Mutating a nanobody against a WYL domain-containing protein

The target is a WYL domain-containing protein from Bacteroidales.

Target sequence: MPLRRIVIKCTGEQPQYLRALPLHYSQEETEQHDGWSLFGYYLAPTNEFYRKILAPREFMEIVSPEEVRQEYAAILEKMLGQHR

Starting nanobody: QVQLVESGGGLVQAGGSLRLSCAASGSTFSSYTLGWYRQAPGKERELVAAILPRGIAVYADSVKGRFTISRDNAKNTVYLQMNSLKPEDTAVYYCNFVGERLGSSGELEPDYWGKGTPVTVSS

Folding the sequences together gives this model.
């Protein structure tokens, strides 16, 4: 599976947690604001990666690339359907 | 306003080496992540290597152990040393300067890209 540049927007307390315990050695906080941050990664978007993004629920959003964002959105849509 | 100029591409026999250079102008170089991508005819552009501001390098599996990315902040230049070249490395190689900042409209600002430098590896 190819290496991808992935950008994640984090809100709430997630930026603090990521600074304390990075998800991946390539982690960089590319923007830091009051209440939210952007984090960049170079990694393959495996199921293990998606599991890590799921744990913090709505406090982490895949911003790019669009293919990875939409693959994650499909997972979330299926989960939503299962709970309706 | 960042301008990126790649150089060092060319024709080389399999097993050979090339060193690509990318010089940046118009902005602070040292605080940004720099990358090399490549695109073969009929294929999508793919990440080859990137180097973070703190000096950590990442590589695509297909080039790990053969290619080395480095930066010279004094010269605002990033390098890609390509050893043990294979025909499958044939592509146009592009230098990339990672933007990834929210603009005034709330959209991510685009990355900056060079014009590309072609590399052909003959068998």
């Amino acid at each position: 599976m190819p290496l991808r540049r992935i950008v994640i927007k984090c809100t709430g307390e997630q930026p603090q947690y990521l600074r304390a315990l990075p998800l991946h050695y390539s982690q960089e906080e590319t923007e830091q604001h009051d209440g939210w941050s952007l984090f960049g990664y170079y990694l393959a978007p495996t199921n293990e990666f998606y599991r890590k993004i799921l744990a913090p629920r709505e406090f982490m959003e895949i911003v790019s690339p669009e293919e990875v964002r939409q693959e994650y959105a499909a997972i979330l849509e299926k989960m939503l359907g299962q709970h309706r | 306003q960042v301008q990126l100029v790649e150089s060092g591409g060319g024709l080389v026999q399999a097993g050979g080496s090339l060193r690509l250079s990318c010089a940046a102008s118009g902005s602070t170089f040292s605080s940004y992540t720099l990358g090399w991508y490549r695109q073969a005819p009929g294929k999508e552009r793919e990440l080859v290597a990137a180097i973070l501001p703190r000096g950590i390098a990442v590589y695509a599996d297909s080039v790990k152990g053969r290619f080395t990315i480095s930066r010279d902040n004094a010269k605002n230049t990033v390098y890609l040393q390509m050893n043990s070249l294979k025909p499958e490395d044939t592509a146009v190689y592009y230098c990339n300067f990672v933007g990834e900042r929210l603009g005034s409209s709330g959209e991510l600002e685009p990355d900056y890209w060079g014009k590309g430098t072609p590399v052909t590896v003959s068998s």

Every structure and outcome here comes from computational prediction, and nothing is measured in a laboratory.

The first candidate carries V98I in the nanobody's CDR3, where valine only grazes target R5 and Y42. The mutation is expected to reduce affinity, so the starting design remains the baseline. No reliable pose emerges, but the extra methyl group may be hard to fit here.

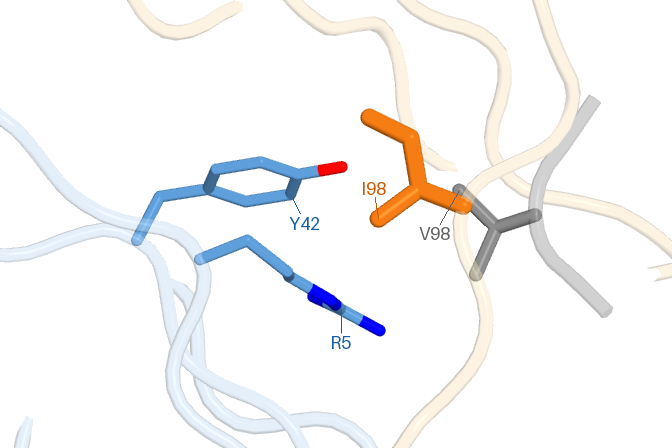
V98I is overlaid on the earlier pose near target R5 and Y42, with the old side chain gray, the new one orange and target residues blue. Here and below, any dashes link polar atoms that lie close in one sampled model; the text counts only contacts that most of the models share.

R54H replaces a CDR2 arginine that forms a salt bridge with target E28 and a hydrogen bond to the backbone of target Q27. This candidate is a better predicted binder and becomes the baseline. The histidine makes no lasting contact with the target, so the contacts do not explain the gain.

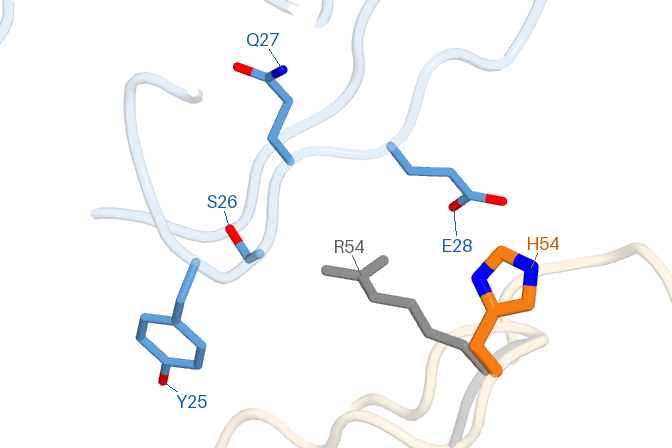
R54H is shown beside target Y25, S26, Q27 and E28.

L52R+I56L+L102F alters two loops. In CDR2, L52 rests against target S26 and Y42, and I56 against target Y25. In CDR3, L102 touches target W36 and L38 and hydrogen-bonds through its backbone to target E31. Predicted affinity decreases sharply, and the baseline stays. The complex cannot be modelled with confidence. A charge at position 52 or a ring at 102 could disturb the packing, but the effects cannot be separated.

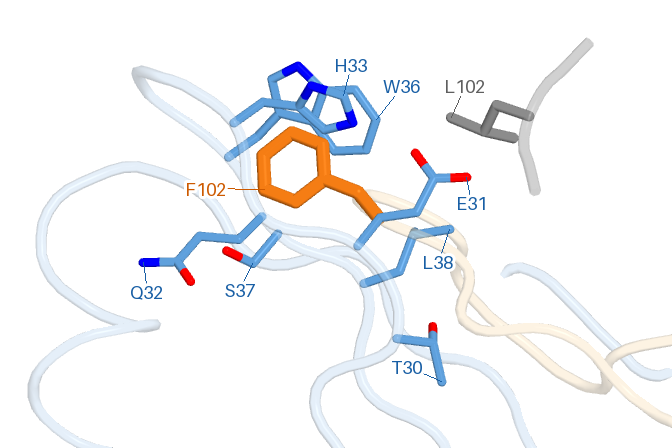
L102F is overlaid on the earlier pose near target E31, W36 and L38.

L52Y+E100R+L108I changes the same CDR2 leucine and two CDR3 residues. E100 lies against target R5 and V7, forming a salt bridge with the former, and L108 touches target V7 and V63. The calculation strongly disfavors this candidate, and it is dropped. There is no dependable pose, though placing a positive charge beside target R5 is one plausible cost.

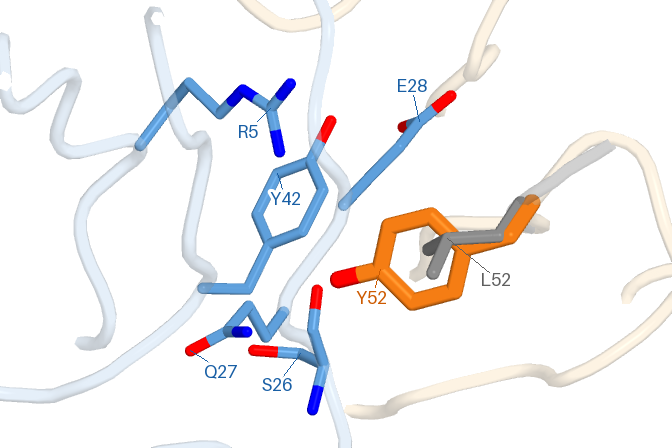
L52Y is overlaid on the earlier pose near target S26, E28 and Y42.

V98I+E100L enlarges the valine near target R5 and Y42 and removes the glutamate paired with that arginine. It underperforms badly in silico and is set aside. Its placement on the target is uncertain. V98I is already unfavorable alone, and losing the salt bridge may add to the penalty.

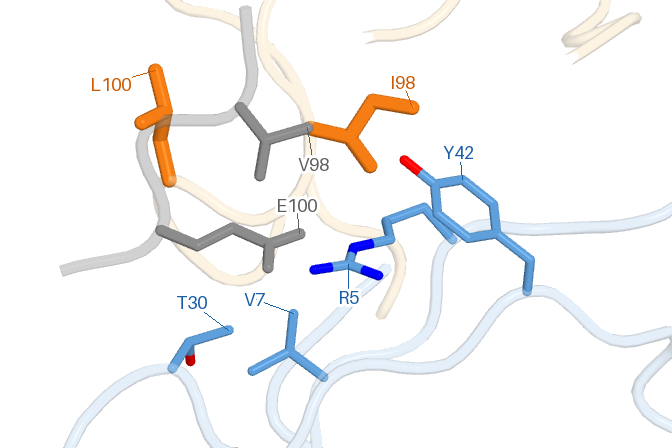
V98I and E100L are overlaid on the earlier pose near target R5, V7, T30 and Y42.

P53V+H54R+V98A replaces a CDR2 proline touching target E28, the histidine with no stable partner, and the valine grazing target R5 and Y42. Predicted affinity increases, and all three mutations enter the baseline. R54 regains its earlier contacts and adds a hydrogen bond to the backbone of target Y25, while the backbones of V53 and R54 both bond to target E28. A98 settles against target R5. E100 trades its contact with target V7 for packing and a backbone bond with target T30, and L108 leaves target V63. Proline lacks a backbone NH, so replacing it may allow the new bonds to target E28, although no single mutation can be credited.

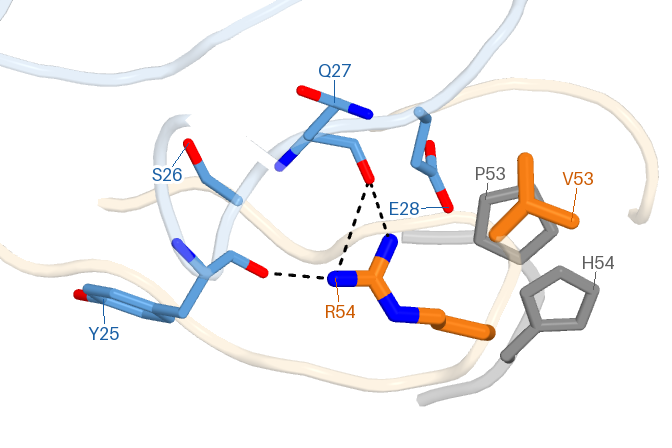
P53V and H54R are shown with target Y25, S26, Q27 and E28.

A50E+L108Y changes a CDR2 alanine lying against target Y42 and the CDR3 leucine on target V7. The result is a much poorer predicted binder and is not kept. With no trustworthy pose, the cause is open: the glutamate may bury a charge against an aromatic ring, or the tyrosine may be too bulky.

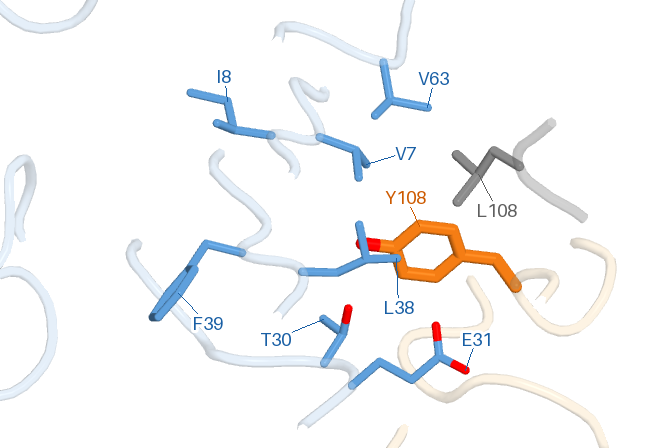
L108Y is overlaid on the earlier pose near target V7, L38 and V63.

A57F puts an aromatic ring in CDR2, where alanine only brushes target Y25. It is expected to reduce affinity greatly, so alanine stays. No convincing complex is predicted. Since the alanine makes so little contact, the ring may instead disturb the shape of the loop.

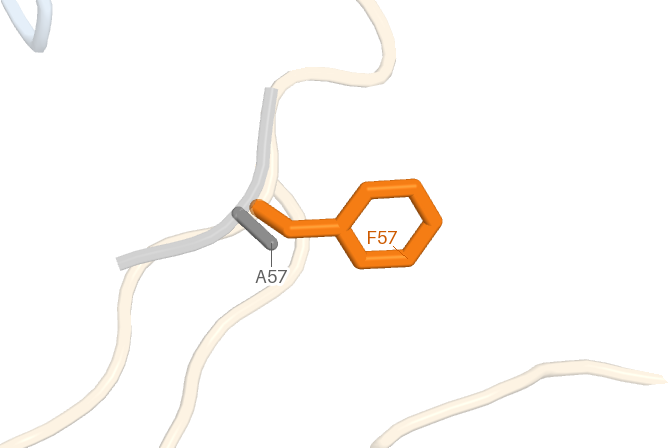
A57F is shown with no target residue close enough to draw.

V53H replaces the CDR2 valine that touches target E28 and bonds to it through the backbone. This candidate outperforms the baseline in silico and takes its place. Histidine keeps both interactions, while T33 in CDR1 loses its hydrogen bond to target E28. These contacts offer no clear reason for the improvement.

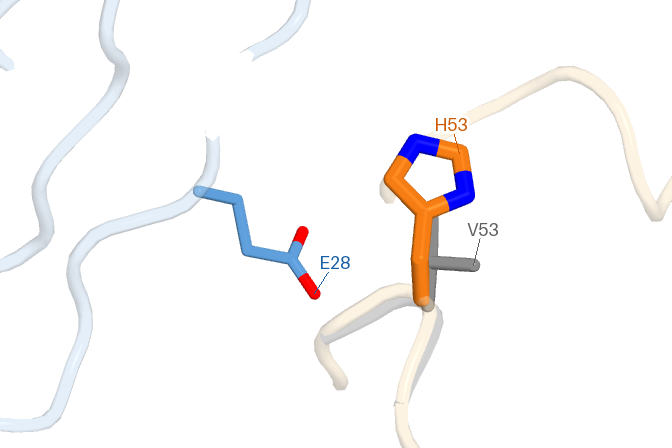
V53H is shown next to target E28.

H53V+E100N restores valine beside target E28 and replaces the CDR3 glutamate, which now touches target T30 and forms a backbone bond with it. The calculation favors the pair, making it the new baseline. Both positions keep their contacts, and nanobody T33 again bonds to target E28. This candidate differs from the earlier V53 baseline only by E100N, so the gain points to asparagine. A shorter, neutral polar group may sit more comfortably near the acidic target residues E28 and E31.

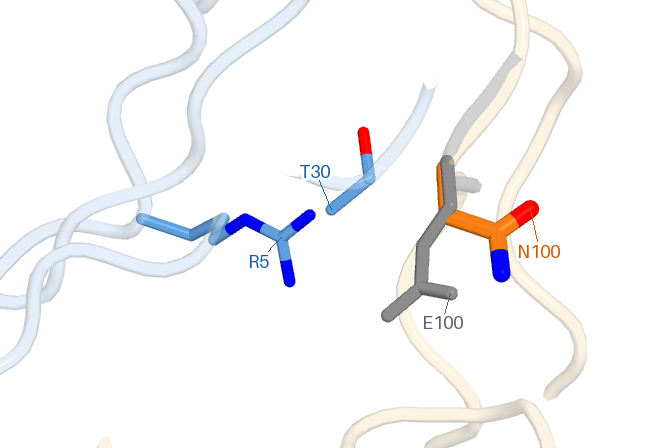
E100N is shown with target R5 and T30.

A50V+L102R changes the alanine on target Y42 and the CDR3 leucine, which now touches target K9, W36 and L38 and bonds to target E31. Predicted affinity decreases steeply, and neither mutation is kept. The nanobody shifts: V50 still meets target Y42, but R102 only skims target T30 and E31, and positions 53 and 54 lose their backbone bonds to target E28. Arginine probably suits the leucine's largely nonpolar site poorly, though added bulk at position 50 could also drive the shift.

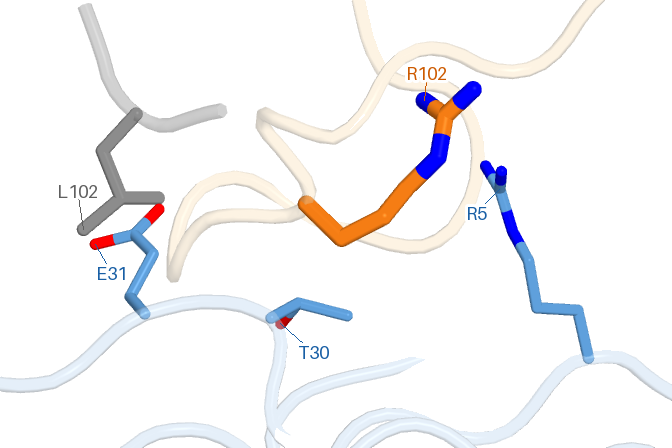
L102R is shown near target R5, T30 and E31, with the old nanobody overlaid on the new pose.

V53P+A98I returns proline to the position bonded to target E28 and enlarges the alanine on target R5. It is a far poorer predicted binder, leaving the baseline unchanged. I98 reaches both target R5 and Y42, but P53 hardly meets target E28, and both backbone bonds to that residue disappear. R54 also loses its bond to target Y25, and L102 its contact with target K9. Proline likely disrupts the CDR2 bonding, and isoleucine, unfavorable before, may contribute.

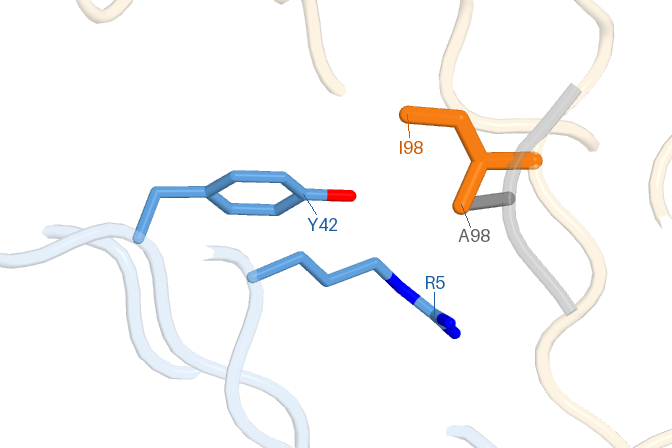
A98I is shown with target R5 and Y42.

V53P+R101L combines the same change beside target E28 with removal of a CDR3 arginine that forms a salt bridge to target E31. It is heavily disfavored by the calculation and discarded. L101 lies against target T30 and E31 but cannot pair charges. Target E28 loses its hydrogen bonds to nanobody T33 and the CDR2 backbone, and target Y25 its bond to R54. New interactions from nanobody N100 and D111 to target R5 apparently fail to compensate.

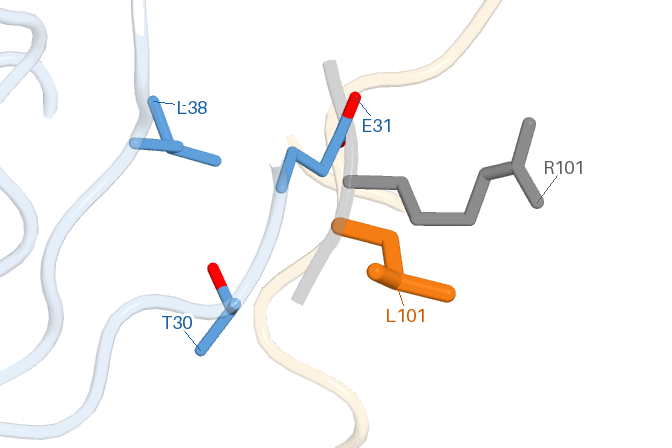
R101L is shown with target T30, E31 and L38.

E107T changes a CDR3 glutamate that has no persistent target contact. Predicted affinity is essentially unchanged, and the baseline keeps glutamate. Threonine finds no partner either, suggesting that this position matters little to the interface.

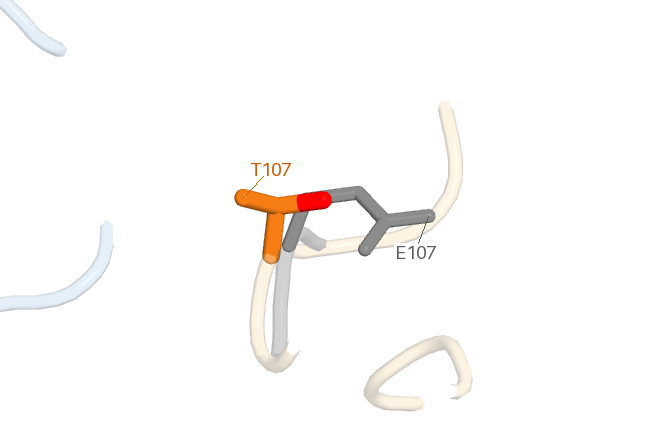
E107T is shown with no target residue within drawing range.

L102T puts a small polar side chain where leucine meets target K9, W36 and L38. It underperforms by a wide margin in silico, so leucine stays. Threonine retains target W36 and the backbone bond to target E31, and adds another hydrogen bond to that glutamate. Elsewhere, N100 gains a bond to target R5 and L108 touches target V63. The lost packing against target K9 and L38 seems to outweigh these additions.

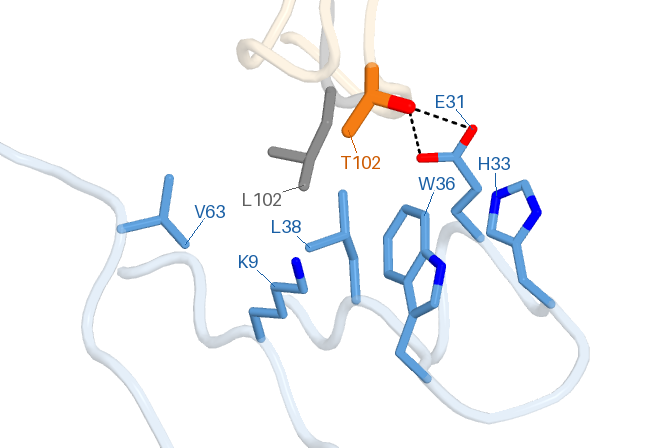
L102T is shown among target K9, E31, W36 and L38.

L102V shortens the same leucine on target K9, W36 and L38 while keeping it nonpolar. It is expected to reduce affinity and is not adopted. Valine preserves the contacts with target E31, W36 and L38 but no longer reaches target K9. Its penalty is milder than threonine's, suggesting that both length and hydrophobicity matter.

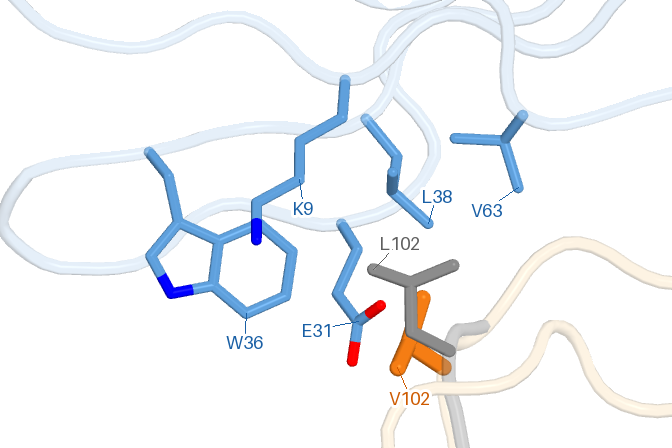
L102V is shown among target K9, E31, W36 and L38.

The best design overall carries P53V+V98A+E100N. It is a far better predicted binder than the starting nanobody, and its interface is modelled with confidence.

Final nanobody: QVQLVESGGGLVQAGGSLRLSCAASGSTFSSYTLGWYRQAPGKERELVAAILVRGIAVYADSVKGRFTISRDNAKNTVYLQMNSLKPEDTAVYYCNFAGNRLGSSGELEPDYWGKGTPVTVSS

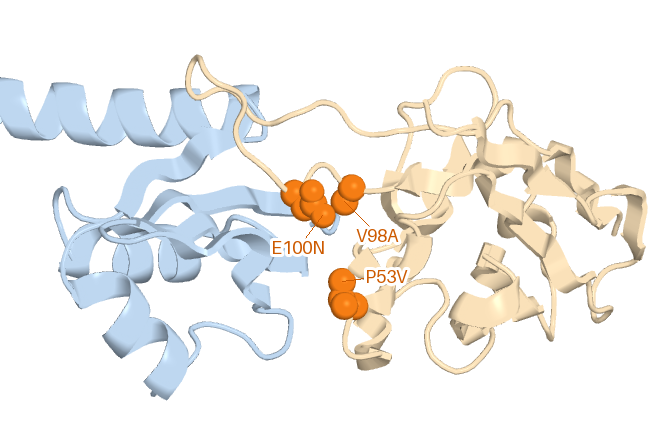
The whole final complex shows the target in pale blue and the nanobody in pale orange, with side chains that differ from the start as orange spheres.

The predictions favor a binder that surrounds target E28 with hydrogen bonds, from T33 and from the backbone at positions 53 and 54. Valine or histidine at 53 supports this arrangement, whereas proline does not. R54 adds a salt bridge, although histidine is preferred there when position 53 is proline. Nonpolar binder residues L47, A50, L52, I56 and V58 cover target Y25 and Y42.

In CDR3, the predictions favor neutral, polar asparagine at 100 against target T30, and leucine at 102 spanning target K9, W36 and L38. The best design also has a small alanine at 98 by target R5, R101 paired with target E31, and L108 on target V7. Single mutations argue against isoleucine at 98, phenylalanine at 57, and shorter or polar residues at 102. Combined mutations suggest, less firmly, avoiding proline at 53, bulk or charge at 50 and 52, and loss of the positive charge at 101.